# Fitting a minibinder to a putative cysteine synthase

The target is a putative cysteine synthase from Sinorhizobium fredii: MLHTTVTQLIGQTPVMSIDVPGRNATLVLKIEKNNPGGSMKDRMARSMVIAALQDGRLPPGGTIVESSSGNTGTGLALAALEFGLRFIAVVDHHAAPDKIRMMRALGAEIRYVEGDFREDEVAVVERQRLAAQLGAQLPGALFMNQSDNPANPEGYTGLVDELVAQLPDGIDAFVGCVGTGGSMTGISQRLKRNNPAVRTIAVEPAGSIVFGKPGHPYYQSGTGTPAGDEVGKVLDYGCIDEGVQVTDTQAFETARYIARRKGLLVGGSTGGAIYKALEFIGAGKLTGTVVTTVADGGEKYLGTIFDEEWMAKRRLLDPAIAAQLDGWLFGKARAA

The starting design is a helical minibinder of 116 residues: SPEELFRQAYKYLLMGRFEEALKRLEEVVKENPDHPRALYNIALVHFWQGNTEKSIETFERAIEVDPSNVVYWAWLAFLLYRTGRPEEARKVLEEGLQRFPESERLKELLERLKKE

Predicted structure:
């Protein structure tokens, strides 16, 4: 199809399979890094902006505001250009320079939160407070509020429709990362509407508080809810069969493994989801068609996950992870 | 039903499936040609598909049907300005401000026209 706008390139992403024949399973990767902004967040960003324009909350030529220095910010910058809006991205001093440059290249205005924060501290609460303040005080502005915006999960219904068309033999399980809860909720609700028996497993970083575990720092970006922040209000726990944690080492070593074995550069959260999907498959807990998303690309993590020195300094390297993955992919299931 | 068609159109809009949304909205207008919410959404879809003249015509129709909705006036002025018709945009904004003198949205658009 010949498209005329960048937001028309959002979605219709390919799938790739990794067969696990000794375990009676196929792991299917939905390649969401292929969206024009580089992540699945393009879908929810378009959805949130369209909803606000359609219902009149956002005037023509208005300003959208959001707390994000990552994938949501990139998606909103694309949507703002398409629909003739201004975009203010609220960030803190820990935002990666390349992520700021990307948003600026797409026309975003950058606003930094003020205050002294420790080098290892993330000012999520202050960013969200400033974003809400700007949305309320600037004329013609609207805080998108991804964590509490029903258009966020609604933006992922098309992803499921694509999966159903691409996998006509059915989907037995979905293993997805949980950040705000938008994609996990939108995908899981839609899948269960089609087939109530589908298993839905939410993956969060070890140290994330989404499923009630103690909070501590973690390196995985774009996923989880850190201590001191609130779980996204869009998250529907009722559509999630199981919540599990994945360590940074497990996630990042898996991302490195997939790059070397499959030539696919995936982000850290994807590595975590793949690790848990294969662990469940290897334990015989999941069979059949098991879907996860490649939420963003490993190209954004070349200076971290794919940098041996960066990993070593943080004690994140563990060659045993590759051996585990080999065992799950190529080993035989235990006799039942 | 017209409400079911609207719900279907809205879901298609959020997916970016504008042709499918438009089909449902046009069925609503076929049943009620003076349906302002359907006209509004049709006008938006035309704009998003690059059919700007048809978008302008549809917003003009929406204003005829429901002149009390300031959002339609703001969109019409914005589209006229964006397509190189600033005098017409100014007229729409001035007429709109007579009806909605407190509208910050219309005041802001008029300010932007003055800067240009």
């Amino acid at each position: 199809m010949l498209h005329t706008t960048v937001t028309q390139l959002i979605g219709q992403t390919p799938v790739m399979s990794i067969d696990v024949p000794g375990r009676n399973a196929t792991l299917v990767l939905k390649i969401e890094k292929n969206n024009p902004g580089g992540s699945m967040k393009d879908r929810m960003a378009r959805s949130m902006v369209i909803a606000a324009l359609q219902d009149g909350r956002l005037p023509p030529g208005g300003t959208i505001v959001e707390s994000s220095s990552g994938n949501t910010g990139t998606g909103l910058a694309l949507a703002a250009l398409e629909f003739g809006l201004r975009f203010i991205a609220v960030v803190d001093h820990h935002a990666a320079p390349d992520k700021i440059r990307m948003m600026r290249a797409l026309g975003a205005e950058i606003r930094y939160v003020e205050g002294d924060f420790r080098e290892d501290e993330v000012a999520v609460v202050e960013r969200q407070r400033l974003a809400a303040q700007l949305g309320a005080q600037l004329p013609g502005a609207l805080f998108m509020n991804q964590s509490d915006n029903p258009a966020n999960p609604e933006g992922y219904t098309g992803l499921v429709d694509e999966l159903v068309a691409q996998l006509p033999d059915g989907i037995d399980a979905f293993v997805g990362c949980v950040g705000t809860g938008g994609s996990m909720t939108g995908i899981s609700q839609r899948l269960k509407r089609n087939n109530p028996a589908v298993r839905t497993i939410a993956v969060e970083p070890a140290g994330s508080i989404v499923f009630g575990k103690p909070g501590h720092p973690y390196y995985q970006s774009g996923t989880g809810t850190p201590a001191g922040d609130e779980v996204g209000k869009v998250l529907d726990y009722g559509c999630i069969d199981e919540g599990v944690q994945v360590t940074d080492t497990q996630a990042f070593e898996t991302a490195r493994y997939i790059a070397r074995r499959k030539g696919l550069l995936v982000g850290g959260s994807t590595g975590g989801a793949i690790y848990k999907a294969l662990e469940f498959i290897g334990a015989g807990k999941l069979t059949g068609t098991v879907v996860t998303t490649v939420a963003d690309g490993g190209e954004k993590y070349l200076g971290t996950i794919f940098d041996e020195e960066w990993m070593a300094k943080r004690r994140l390297l563990d060659p045993a992870i590759a051996a585990q993955l080999d065992g799950w992919l190529f080993g035989k299931a235990r006799a039942a | 039903s017209p409400e079911e068609l609207f719900r279907q159109a809205y879901k298609y809009l959020l997916m970016g499936r504008f042709e499918e949304a438009l089909k449902r909205l046009e069925e609503v207008v076929k049943e009620n040609p003076d349906h302002p919410r359907a006209l509004y959404n049709i006008a938006l879809v035309h704009f998003w598909q690059g059919n700007t003249e048809k978008s302008i015509e549809t917003f003009e129709r929406a204003i005829e049907v429901d002149p009390s909705n300031v959002v339609y006036w703001a969109w019409l002025a914005f589209l006229l300005y964006r397509t190189g018709r600033p005098e017409e945009a100014r007229k729409v904004l001035e007429e709109g401000l007579q009806r909605f003198p407190e509208s910050e949205r219309l005041k802001e658009l008029l300010e932007r026209l003055k800067k240009e």

The site centres on a target helix bearing I50, L53 and Q54, and the loop that follows it through G56, P59, P60 and G61. The target's F83 lies nearby, and its acidic E154 and D161 line one flank. Binder helices 1 and 3 meet the central helix, helix 1 also reaches the acidic flank, and helices 5 and 7 face the loop.

All structures and effects described here come from a structure prediction model, so real binding may differ. Each variant is built on the running best and compared with it.

## Helix 3 and the edge of the target loop

The first variant changes the binder's N to Q at position 41 and V to L at position 71, and predicted affinity stays about level. Glutamine carries the same amide as asparagine on a longer stem, and it keeps the hydrogen bond to the target's Q54. In helix 5, V71 only grazes the target's G56, while L71 also brushes P59 and P60 without settling against them. Elsewhere some contacts form and others lapse. The starting design remains the running best.

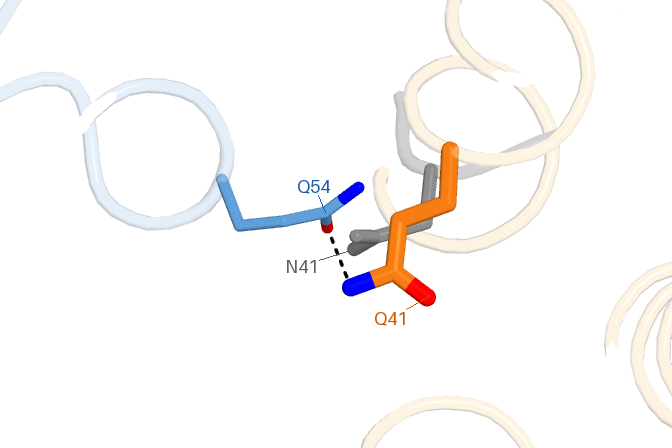
N to Q at position 41 beside the target's Q54, with the old side chain in gray, the new one in orange and target residues in blue. Here and below, any dashes link polar atoms that lie close in one sampled model; a bond that most other predictions lack is treated as absent in the text.

Pairing L to I at position 44 with V to L at position 71 is predicted to be harmful. L44, in binder helix 3, lightly touches the target's L53 and Q54, whereas I44 makes no lasting contact. L71 just skims the target's G56, as valine does. Isoleucine branches closer to the backbone and may suit this helical position less well, although its effect is not isolated. Neither replacement is kept.

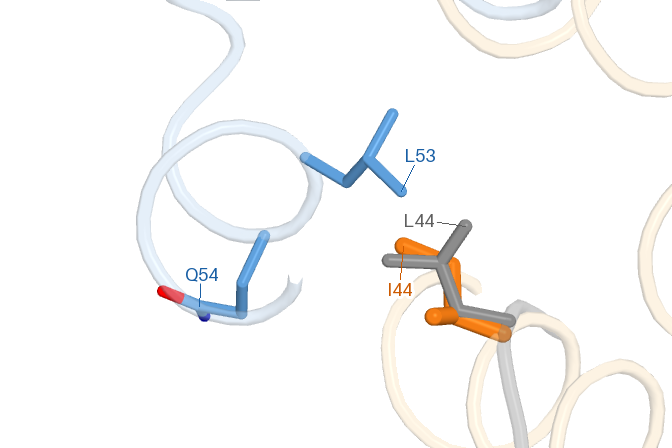
L to I at position 44, with the target's L53 and Q54.

With V to I at position 71 alone, predicted affinity rises slightly. A glancing contact with the target's G56 gives way to packing against its P59. Isoleucine keeps valine's branching and adds one carbon, plausibly enough to reach the nonpolar proline ring. This variant becomes the running best.

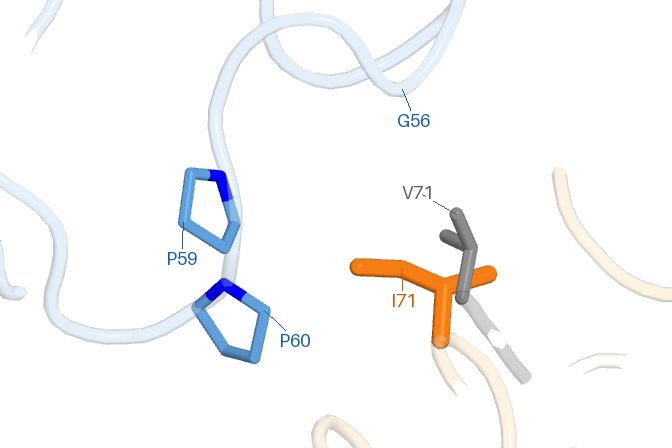
V to I at position 71, with the target's G56, P59 and P60.

Next come L to F at position 44 and I to L at position 71, and predicted affinity probably falls. The ring of F44 rests against the target's L53 and Q54 more fully than leucine does, but L71 gives up the packing with the target's P59. That loss or the bulk of the ring could be responsible. The running best keeps L44 and I71.

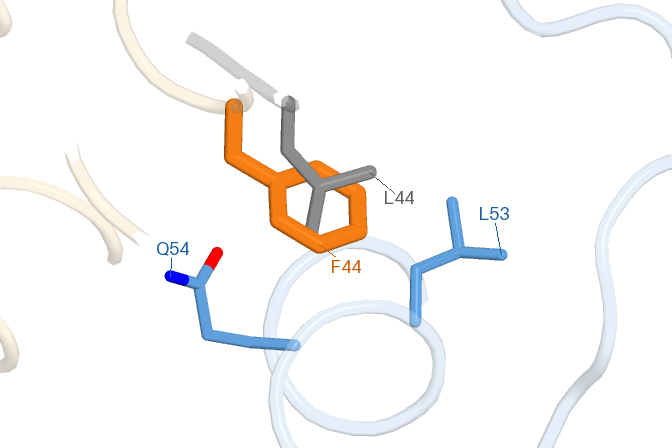
L to F at position 44, with the target's L53 and Q54.

Changing I to R at position 71 is predicted to be helpful. Where isoleucine leans on the target's P59, arginine lies against G56 and forms a hydrogen bond to the backbone of D55. Backbone carbonyls at the end of a helix often lack partners within it, so a long hydrogen bond donor is a likely match for this spot. R71 is carried forward.

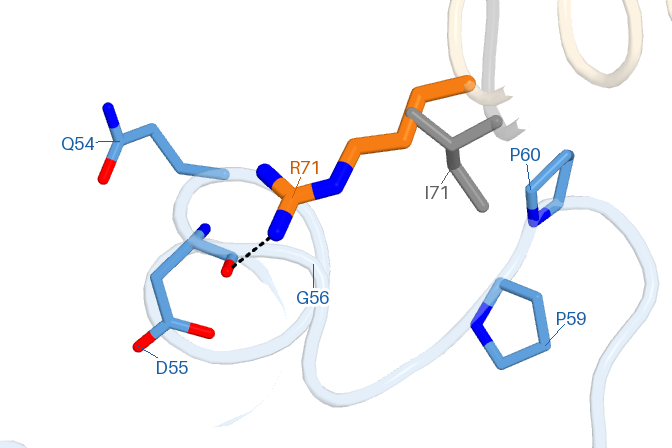
I to R at position 71, with the target's Q54, D55, G56, P59 and P60.

## The acidic flank and the loop backbone

Together, M to R at position 15 and F to W at position 78 are predicted to be harmless, with no clear gain. In binder helix 1, M15 sits against the target's T157 and G158, and its backbone bonds to the target's R46. R15 keeps that bond and adds a hydrogen bond to T157 and a salt bridge to D161, but it approaches the target's positive R190. The binder's R17 also loses its own bridge to D161, so gains and losses may cancel. W78 covers the same target residues as F78, namely P60, G61 and G84. The running best is unchanged.

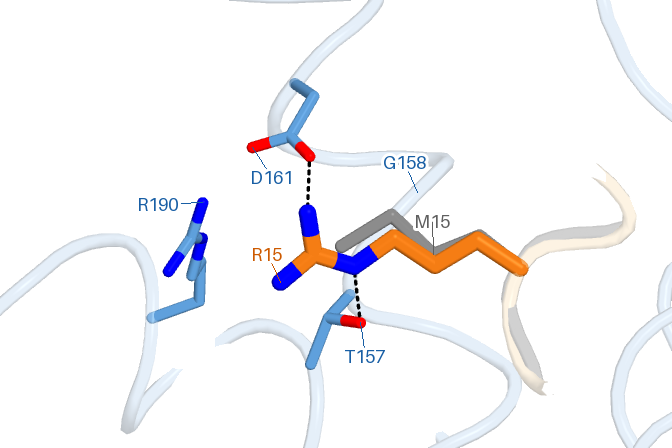
M to R at position 15, with the target's T157, G158, D161 and R190.

Predicted affinity falls with R to L at position 71 and R to Y at position 112. Both arginines donate hydrogen bonds to the target's backbone, R71 at D55 and R112, from helix 7, at G61. Leucine's side chain cannot do this, and Y112 finds no stable contact. The two lost bonds are a reasonable explanation, though their shares are unknown. Both arginines stay.

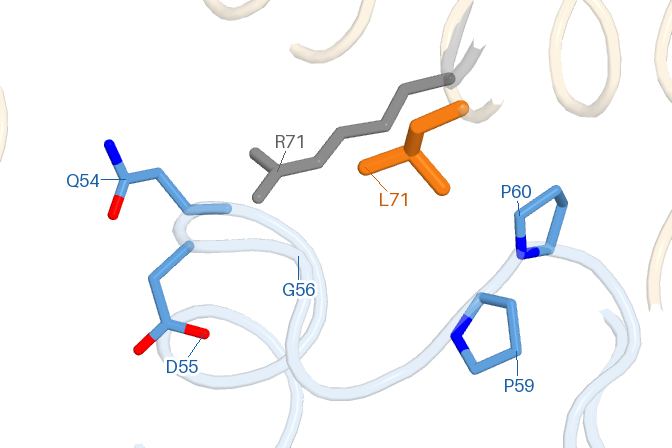
R to L at position 71, with the target's Q54, D55, G56, P59 and P60.

A variant with T to L at position 58 and R to L at position 71 is predicted to be slightly harmful. Position 58, in binder helix 4, does not engage the target with either side chain. L71 stays against the target's G56 but loses the bond to D55, while the binder's L14 gains contact with the target's I50. The missing bond may account for the small decline, and the variant is set aside.

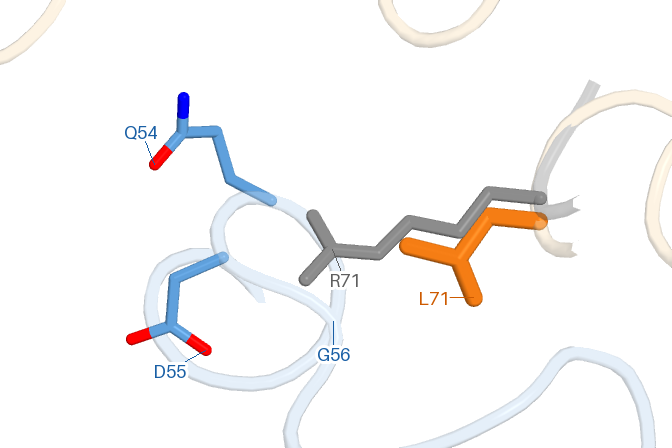
R to L at position 71, with the target's Q54, D55 and G56.

## Helices 1 and 5 around the central helix

When L to F at position 13 accompanies R to L at position 71, predicted affinity falls sharply. L13, in binder helix 1, only brushes the target's I50 and Q54, while F13 presses against Q54. L71 again lacks the bond to the target's D55. The drop is larger than in the previous two variants, which also lose R71. That hints that a bulky ring is unwelcome at position 13, but F13 is not tested alone. Neither replacement is kept.

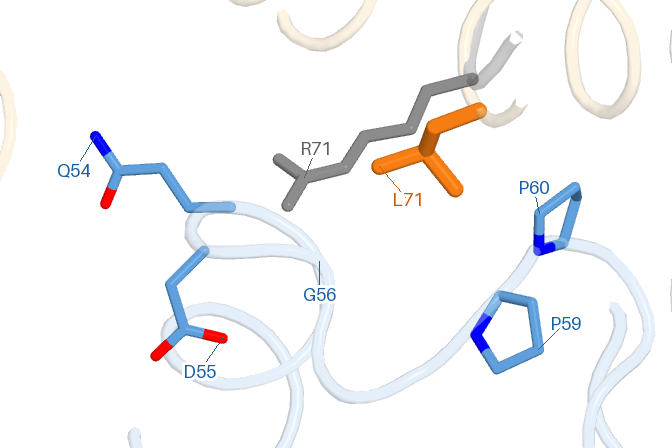
R to L at position 71, shown with the target's Q54, D55, G56, P59 and P60.

On its own, L to Q at position 13 makes predicted affinity rise. Glutamine touches the target's I50 and Q54 as lightly as leucine does. Next door, the binder's L14 gains contact with the target's I50, and the binder's M15 loses contact with the target's T157. These small shifts do not clearly explain the gain. Q13 joins R71 in the running best.

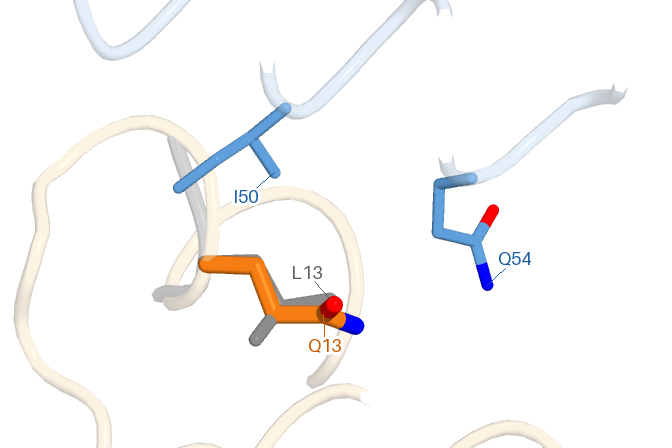
L to Q at position 13, with the target's I50 and Q54.

The combination of Q to L at position 13, R to L at position 71 and R to L at position 82 is predicted to be very harmful. Contacts at position 13 stay faint, but binder helix 5 loses two hydrogen bonds to the target's backbone, from R71 to D55 and from R82 to E82. New contacts elsewhere, including a bond from the binder's Y40 to the backbone of the target's L53, apparently do not compensate. No single replacement can be blamed, and all three are dropped.

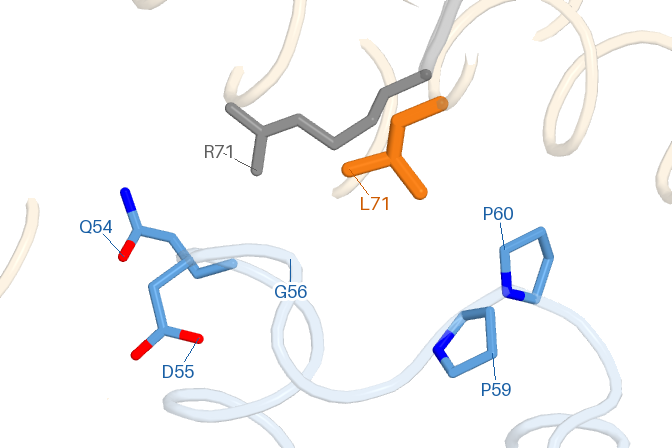
R to L at position 71, near the target's Q54, D55, G56, P59 and P60.

With Q to L at position 13, R to L at position 71 and R to Q at position 82, predicted affinity also falls steeply. Position 13 again keeps its faint contacts, and the same two backbone bonds disappear. Q82 can donate hydrogen bonds, but it is shorter than arginine and uncharged, which may be why it finds no steady partner on the target. The binder's K11 also loses its salt bridge to the target's E154, and L14 beside it loses some packing. The running best stands.

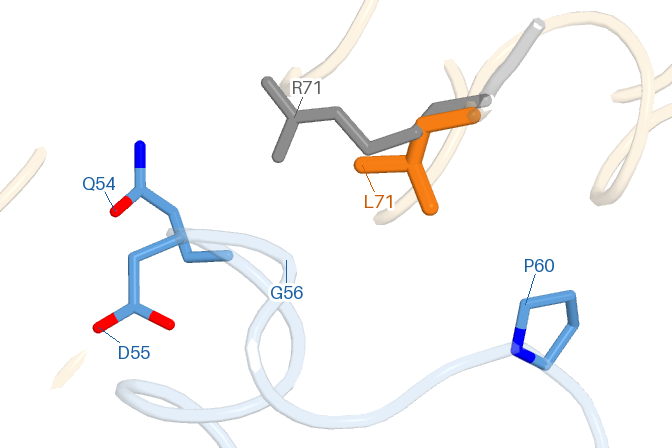
R to L at position 71, with the target's Q54, D55, G56 and P60.

## Helix 1 at the acidic flank

Combining M to R at position 15 with T to D at position 52 leaves predicted affinity about the same. Position 52, in binder helix 4, has no lasting target contact before or after. R15 trades methionine's contact with the target's G158 for salt bridges to E154 and D161 and a hydrogen bond to T157. However, it sits near the target's R190, and the binder's K11 loses its bridge to E154. The pair is not carried forward.

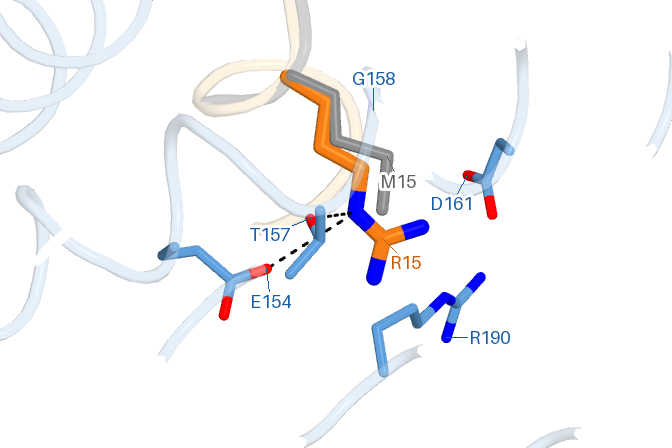
M to R at position 15, with the target's E154, T157, G158, D161 and R190.

By itself, M to R at position 15 is predicted to be harmless, without a clear benefit. R15 keeps the backbone bond to the target's R46, leaves G158, bridges to E154 and bonds to T157. Repulsion from the target's R190, which is close in every R15 variant, may offset these new bonds, as may the cost of stripping water from charged groups. M15 stays.

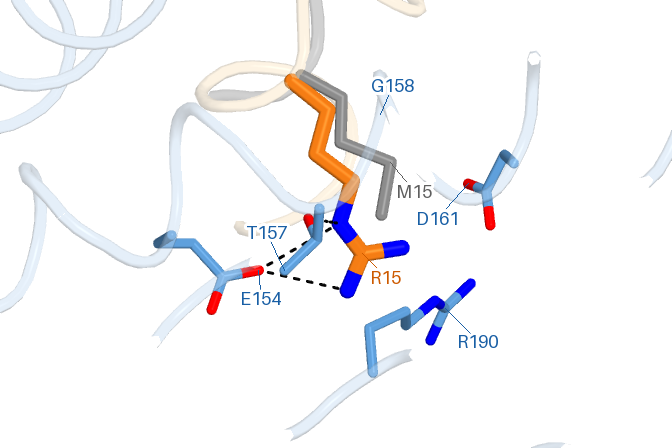
M to R at position 15, beside the target's E154, T157, G158, D161 and R190.

## The whole interface

The best design overall carries L to Q at position 13 and V to R at position 71. Its predicted affinity is far above that of the start, and its interface is modelled with confidence.

Its sequence is: SPEELFRQAYKYQLMGRFEEALKRLEEVVKENPDHPRALYNIALVHFWQGNTEKSIETFERAIEVDPSNVRYWAWLAFLLYRTGRPEEARKVLEEGLQRFPESERLKELLERLKKE

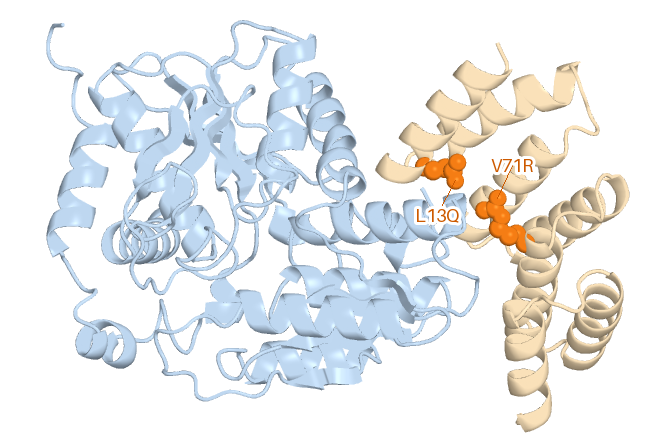
The final complex, with the target in pale blue, the binder in pale orange and the side chains that differ from the start as orange spheres.

The predictions favor a nonpolar centre surrounded by polar contacts. The binder's L14, F18, F47 and W48 cover the target's patch of I50, L53 and F83, while its A74, W75 and F78 gather around the target's P60. Most of these positions are never varied, so their role is inferred from the structure. The binder's N41 offers an amide to the target's Q54, and its K11 and R17 pair with the target's E154 and D161.

Where the target's backbone is accessible, the predictions favor long hydrogen bond donors. The clearest case is arginine at binder position 71, reaching the target's D55. Arginines at 82 and 112 appear to do similar work, though they are only replaced alongside other positions. At binder position 13, glutamine is favored over leucine.

The predictions argue against trading away those arginines and, less certainly, against phenylalanine at 13 or either isoleucine or phenylalanine in place of L44. Extra contacts alone are a poor guide: arginine at position 15 makes new salt bridges beside the target's R190 and still does no better than methionine.